The target is the stress responsive alpha-beta barrel domain-containing protein from Marinomonas mediterranea.

Target sequence: MLQHYVVLKYQPETPESHINEFIARMRTLEKEIEHVKYLEIGRDELKEGRSWDLILIMKFESLDSLRAYQEHPKHQDIMRFNGVYVDNIAAIDYTI

Starting nanobody, numbered sequentially along the chain: QVKLQESGGGLVQPGESLTLSCAVSVRDLDLGFLGWYRQAPGKQREMVASISSDGYTRYLDSVKGRFTVSRDNTKNTVKLQMNSLKPEDTAIYYCNAADLTDSYLERYWGQGTQVTVSS

A model of the two together, with the target as the first chain:
Amino acid sequence: MLQHYVVLKYQPETPESHINEFIARMRTLEKEIEHVKYLEIGRDELKEGRSWDLILIMKFESLDSLRAYQEHPKHQDIMRFNGVYVDNIAAIDYTI
Amino acid sequence: QVKLQESGGGLVQPGESLTLSCAVSVRDLDLGFLGWYRQAPGKQREMVASISSDGYTRYLDSVKGRFTVSRDNTKNTVKLQMNSLKPEDTAIYYCNAADLTDSYLERYWGQGTQVTVSS
């Protein structure tokens, strides 16, 4: 399984309603894209200077499955929806 | 290579309007996000407006309803219509382009254009 971790930092004053809608769209996407074998979404609770805002924890069967997910039109639409609010993004990928 | 060239800055009176324009020179790249940042003296650079390739927008709360971002994907330009300008809008305005995926972000910047609203 390929582990895919993404952390997001949002622009200041990003509405809670936007973040909640992003989460809802990602839950729908999990159901619609067979390549997504696991999705966990976490909100940061500590809100310290070092803190980011949101984590996605995902599992895929292979790199090819991750690429199919990334290229999927529904995923790309969610990225455009979310991206206008994004300050920064980082990722780690590894195989178990 | 991505290059960004801003125009349209200047000195105006409160309540007046300006239009900023940015020409984005890119070869064979679909930059998903264009936008505008600003930086006033002694302050951090802040995003003013962002627009996706298919028209999702975000505005800084203090400019919402006064500023409008738009893009022309045929001409590779992004514009910022600034209405009802206030002295607190005085800043250097930077055009920004972003290549953002679910795991990657690269931002490209213009040189900036000065907007001054007299007090």

All structures and effects of sequence changes here are inferred from computational predictions, not measured.

In our computational screen, D102N is predicted to weaken binding greatly. Asp102, in the binder's CDR3, hydrogen-bonds to the target's His4 and Gln70 and rests against Gln70, His75 and Met79. Asparagine has nearly the same shape, yet the mutant cannot be placed reliably on the target. The site probably depends on the carboxylate, with its negative charge and two accepting oxygens.

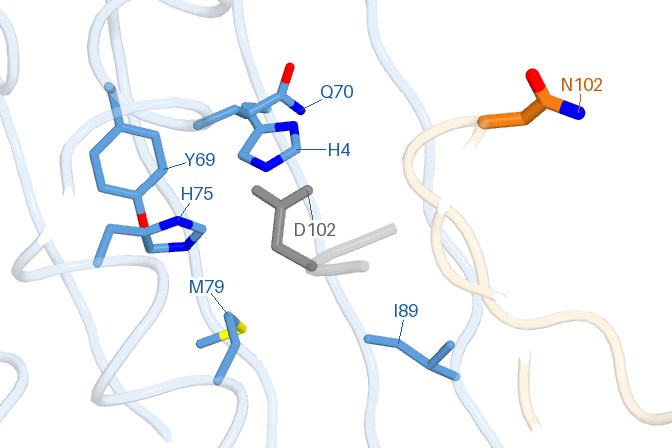
D102N overlaid on the working design's pose near target His4, Gln70, His75 and Met79, with the old side chain gray, the new one orange and target residues blue. Here and below, any dashes link polar atoms that lie close in one sampled model; only those that persist from model to model count as bonds in the text.

After F33S, the binder likely binds far more loosely. Phe33 in CDR1 lies against Arg80, Gly83 and Val84 on a target helix. Glycine has no side chain, so it leaves a shallow spot that a flat ring can cover. Small, polar serine presumably leaves this patch exposed, and no convincing binding mode emerges.

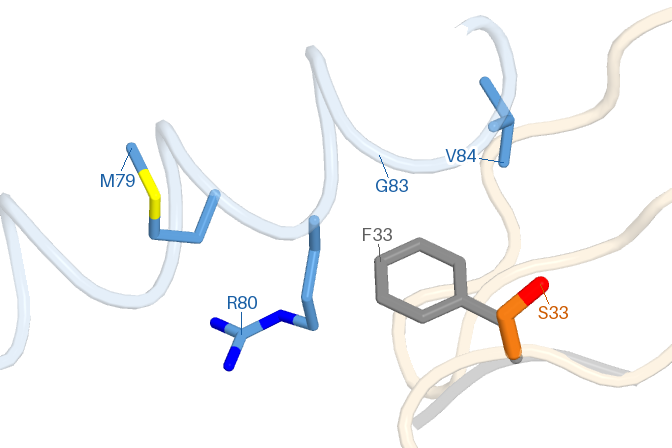
F33S overlaid on the working design's pose, beside target Arg80, Gly83 and Val84.

Relative to the working design, S50I is expected to weaken the association sharply. Ser50 in CDR2 sits against the target's Val84, and isoleucine keeps that contact, while the binder's Arg58 loses its packing against target Gln11. The bulkier side chain may disturb its neighbours, but the contacts do not explain so large a loss.

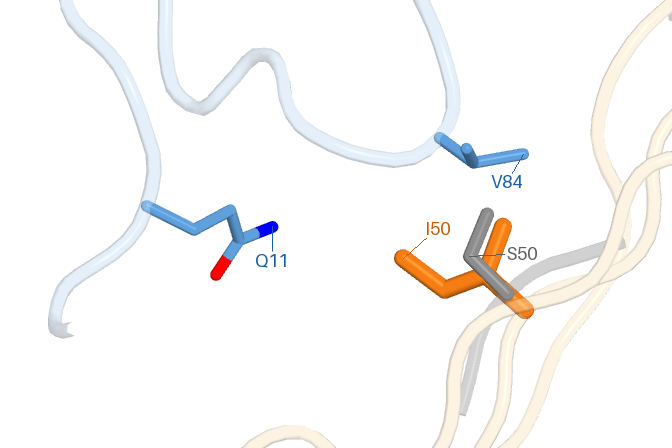
S50I with target Gln11 and Val84.

According to the prediction, the Y56D mutant binds much worse than the working design. Tyr56 in CDR2 hydrogen-bonds to the target's Arg25 and Asp77 and leans on Arg80, Phe81 and Val84. With aspartate, the modelled complex becomes uncertain. A likely reason is that the short side chain supplies neither the ring's broad surface nor a hydroxyl held far from the backbone.

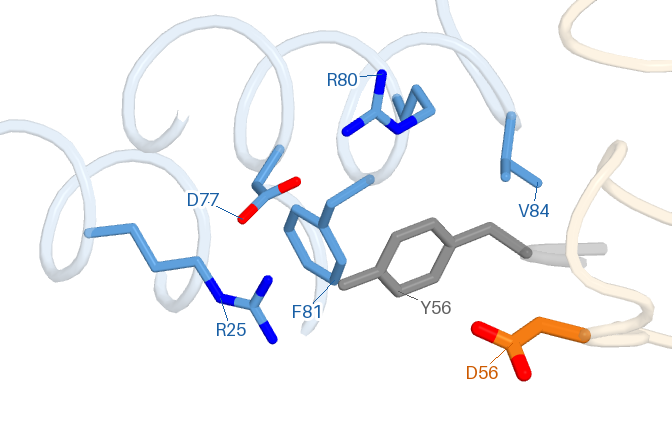
Y56D among target Arg25, Asp77, Arg80, Phe81 and Val84.

In our screen, L100I is predicted to strengthen binding. Leu100 in CDR3 contacts the target's Gly83, Val86 and Ile89, whereas isoleucine only grazes Gly83 and Ile89. Further along the loop, Leu105 gains contact with target Ile89, and Arg107 loses its hydrogen bond to the backbone of target Asp87. Closer packing at position 100 is therefore not the explanation. Isoleucine branches nearer the backbone and may favor a better loop shape. The edit joins the working design.

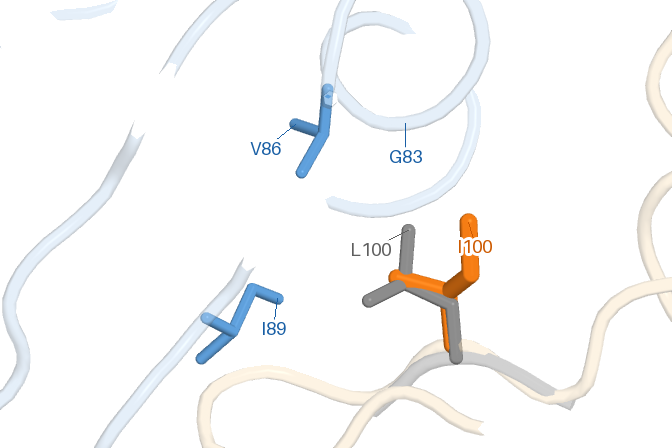
L100I with target Gly83, Val86 and Ile89.

After T57D, the binder likely binds about as before. Thr57 in CDR2 only brushes the target's Val84 and Tyr85, and aspartate does the same. The position seems peripheral enough to accept a charge without cost or benefit, and the working design keeps threonine.

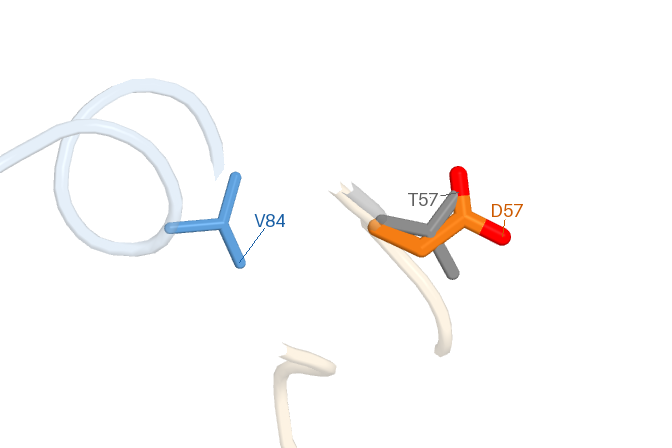
T57D near target Val84.

Compared with the working design, D102Y greatly weakens the predicted association. The edit removes the CDR3 carboxylate that links target His4, on a strand, with Gln70, on a helix, and the mutant finds no dependable position. Tyrosine can form hydrogen bonds, but it is neutral and its hydroxyl probably reaches too far to reproduce those of aspartate.

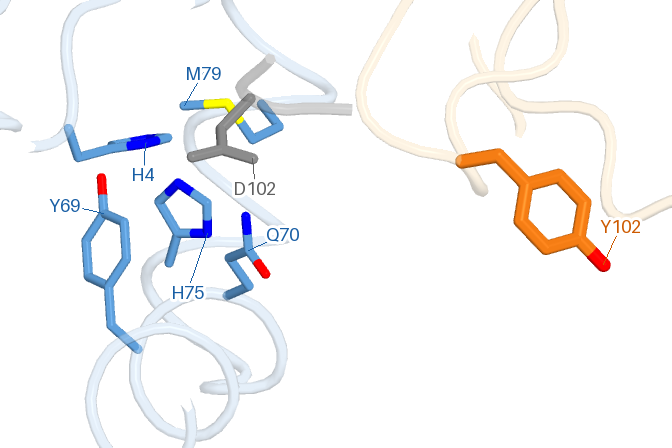
D102Y superimposed on the working design's pose, with target His4, Gln70, His75 and Met79.

The prediction has the F33Y mutant binding far worse than the working design. The ring that covers target Arg80, Gly83 and Val84 is retained and only a hydroxyl is added, yet the binder no longer docks convincingly. That hydroxyl may lack room or a polar partner. Taken with the serine result, this suggests that binder position 33 needs a ring with a nonpolar tip.

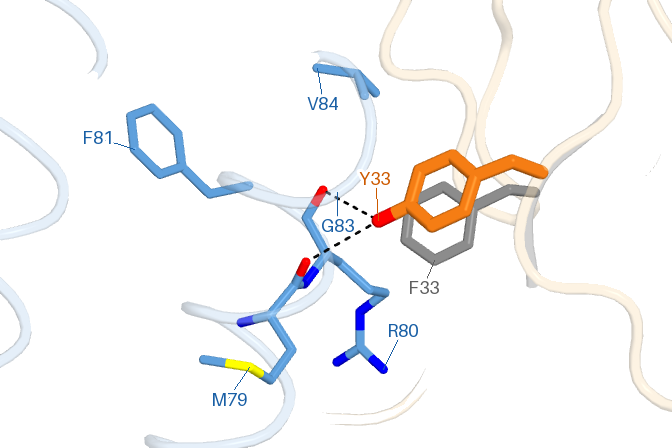
F33Y beside target Met79, Arg80, Phe81, Gly83 and Val84.

In the computational screen, D102T is predicted to weaken binding severely. Threonine is small and polar, but it yields no reliable complex in which to look for the hydrogen bonds to target His4 and Gln70. Three neutral replacements of different shapes now fare alike, which points to the carboxylate itself as the important feature of the binder's Asp102.

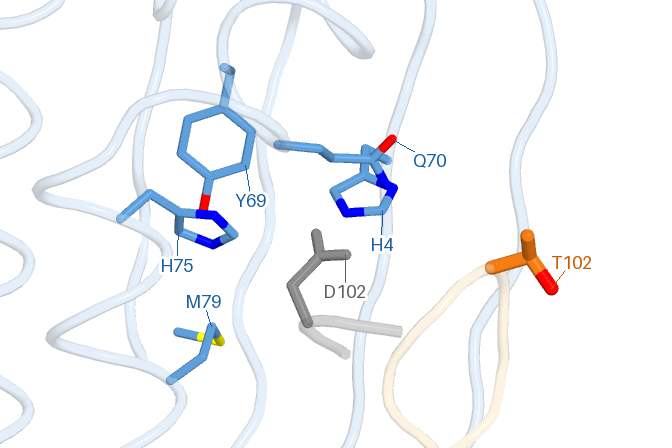
D102T laid onto the working design's pose, near target His4, Gln70, His75 and Met79.

After Y56M, the binder likely holds the target much more loosely. In the working design, Tyr56 hydrogen-bonds to target Asp77 and lies against Arg80, Phe81 and Val84. Methionine offers hydrophobic bulk, but the mutant's placement is uncertain. As with aspartate, the rigid ring, the hydroxyl or both appear to be missed.

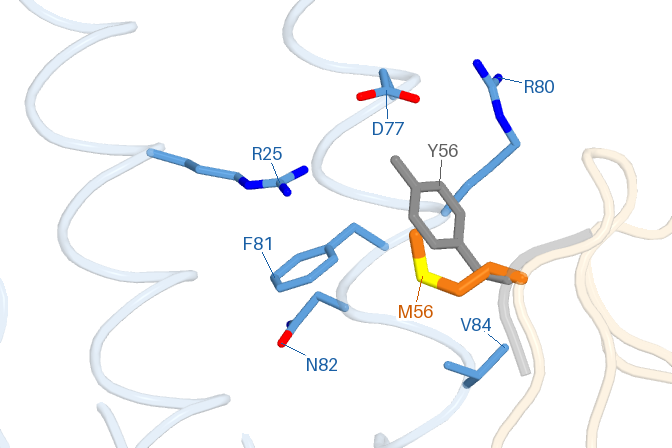
Y56M overlaid on the working design's pose, among target Arg25, Asp77, Arg80, Phe81 and Val84.

Relative to the working design, S52A is expected to weaken the association greatly. Ser52 in CDR2 makes only glancing contact with the target's Arg80 and Val84, yet removing its hydroxyl leaves no well-defined binding mode. Such light contacts do not account for the result. Serine often steadies a turn through local hydrogen bonds, and it may do so here.

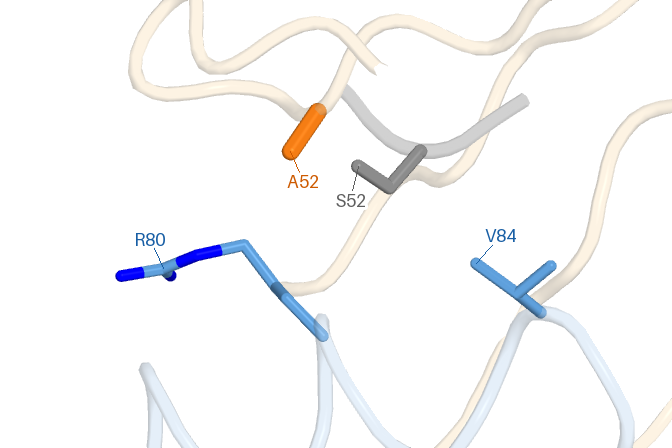
S52A with target Arg80 and Val84.

According to the prediction, the S103R mutant binds worse than the working design. Ser103 in CDR3 skims the target's His4, Val6, Gln70, Ile89 and Ala91. Arginine forms a salt bridge with target Glu71 and lies along Gln70 and Arg67, close to the latter's positive charge. The binder gains some contacts elsewhere, but its Asp102 loses the hydrogen bond to Gln70 and the packing against His75, and its Tyr37 loses a hydrogen bond to target Gln11. Repulsion and the disturbance of Asp102 plausibly outweigh the new salt bridge.

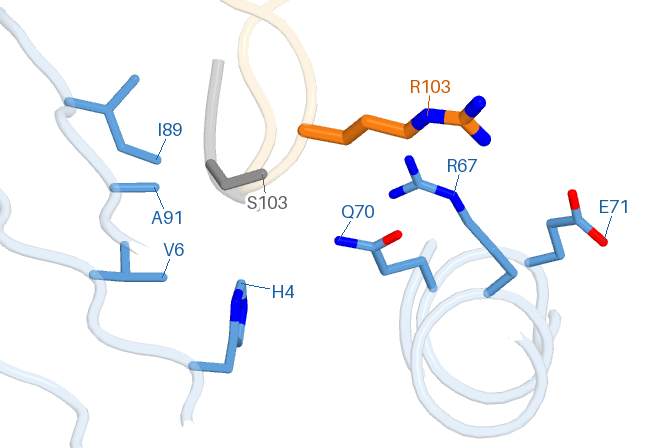
S103R with target His4, Arg67, Gln70, Glu71 and Ile89.

In our screen, R107N is predicted to cause a large loss of binding. Arg107 in CDR3 hydrogen-bonds to the backbone of target Val86, whereas the shorter asparagine makes no lasting contact. The binder's Ile100 gains packing against Val86 and Ile89, but its Met47 and Ser50 lose their contacts with target Gln11 and Val84, respectively, and its Tyr56 loses the hydrogen bond to Asp77. Arginine's long reach may help set the angle of the whole binder.

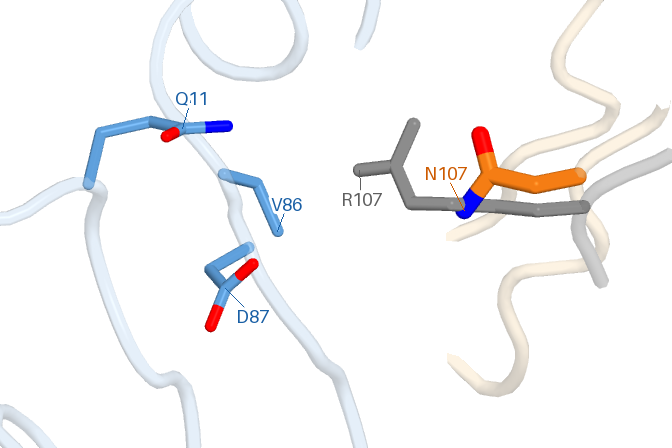
R107N near target Gln11, Val86 and Asp87.

After S52V, the binder likely binds far more weakly. Where the binder's serine lightly touches target Arg80 and Val84, valine offers more nonpolar surface, but no trustworthy complex results. Like alanine it lacks the hydroxyl, and its branching may also crowd CDR2.

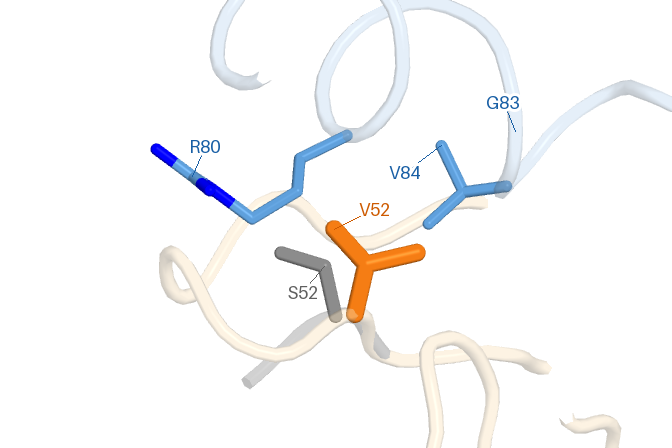
S52V superimposed on the working design's pose, beside target Arg80, Gly83 and Val84.

Relative to the working design, R58A strengthens the predicted association. Arg58 in CDR2 contacts the target's Gln11, Val84 and Tyr85 and hydrogen-bonds to the backbone of Pro12. Alanine keeps only the contacts with Val84 and Tyr85. Meanwhile the binder's framework Met47 reaches Tyr85, and its Tyr56 trades packing against Val84 for packing against Asp77 and regains the hydrogen bond to target Arg25 seen in the starting design. Removing a long, charged side chain may let the neighbouring residues settle more favorably. The edit is carried forward alongside L100I.

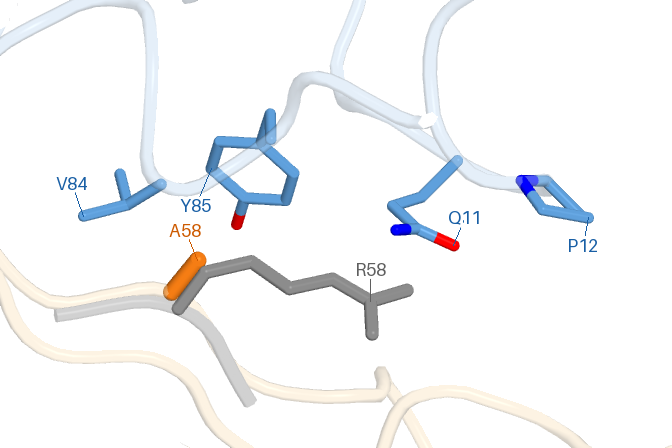
R58A with target Gln11, Pro12, Val84 and Tyr85.

By the prediction, the S52K mutant binds much worse than the working design. The binder's Ser52 now rests against target Arg80, and with lysine the complex cannot be modelled with confidence. A long, positive side chain next to arginine is probably unfavorable. Since alanine and valine are also costly, however, the simplest common explanation is the loss of a small side chain bearing a hydroxyl.

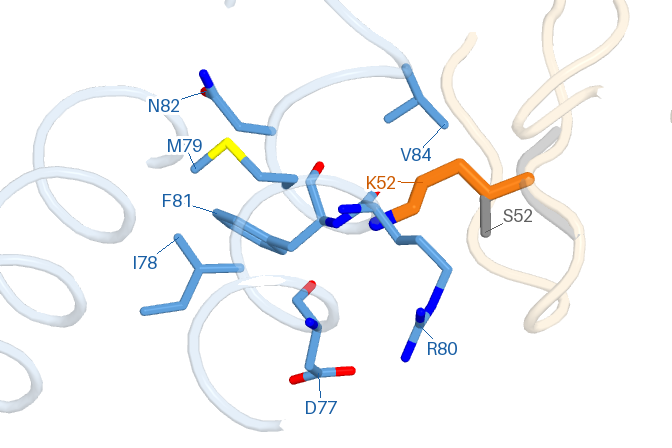
S52K laid onto the working design's pose, near target Asp77, Arg80, Phe81 and Val84.

In our computational screen, Y59F is predicted to leave binding essentially unchanged. With or without its hydroxyl, this CDR2 ring has only marginal contact with the target's Tyr85, so the hydroxyl appears to contribute little. The working design keeps tyrosine.

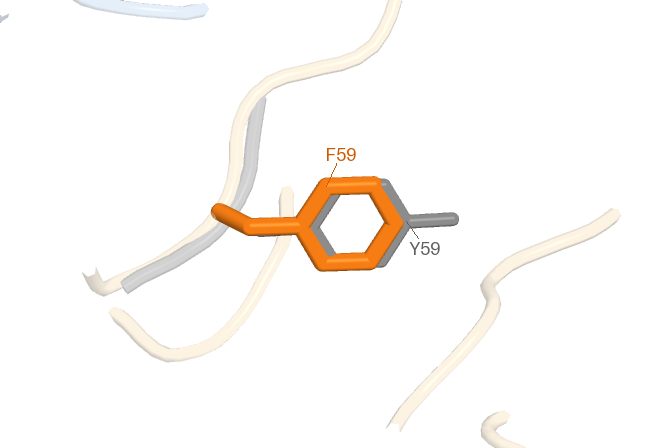
Y59F in close-up, with no target residue near enough to be drawn.

The best design overall is L100I+R58A, which has a confidently modelled interface and is predicted to bind far better than the starting nanobody.

Final sequence: QVKLQESGGGLVQPGESLTLSCAVSVRDLDLGFLGWYRQAPGKQREMVASISSDGYTAYLDSVKGRFTVSRDNTKNTVKLQMNSLKPEDTAIYYCNAADITDSYLERYWGQGTQVTVSS

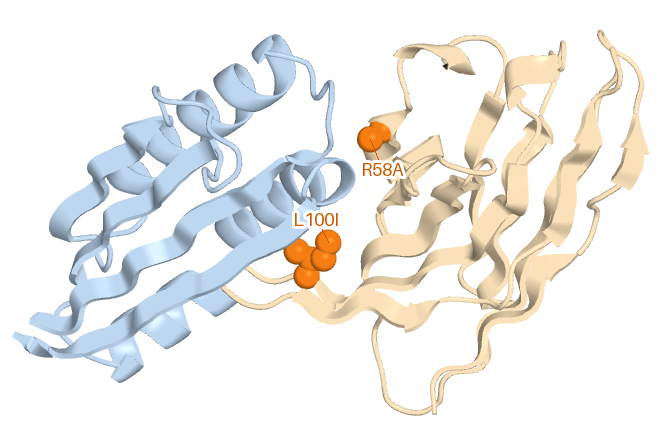
The final complex, with the target pale blue, the binder pale orange and the side chains changed by L100I+R58A as orange spheres.

The predictions favor a binder that covers the target's helical surface from Asp77 to Tyr85 with particular aromatic side chains. Phe33 supplies a nonpolar ring over target Arg80, Gly83 and Val84, while Tyr56 combines packing against Arg80 and Phe81 with hydrogen bonds to Arg25 and Asp77. Beside them, serine is preferred at binder positions 50 and 52 over every replacement tried. The binder's Asp54 forms a salt bridge with target Arg80, and its framework residues Tyr37 and Met47 meet Gln11, although no edit tests these positions directly.

In CDR3, the predictions favor a short carboxylate at 102 for target His4 and Gln70, and a long hydrogen-bond donor, arginine, at 107 for the backbone of Val86. The predicted gains come from nonpolar side chains that make fewer contacts themselves while their neighbours gain some: isoleucine at 100, with Leu105 reaching target Ile89, and alanine at 58 in CDR2, with Met47 reaching target Tyr85. Binder positions 57 and 59 tolerate the edits tried but gain nothing from them.

The predictions argue against neutralizing the binder's Asp102, shortening Arg107, removing the ring of Phe33 or Tyr56, adding bulk at 50 or 52, or placing arginine at 103 near the target's Arg67. Even one hydroxyl, added to Phe33 or taken from Ser52, is expected to cost a great deal of binding, so an edit that looks conservative should not be assumed safe in the heart of this interface.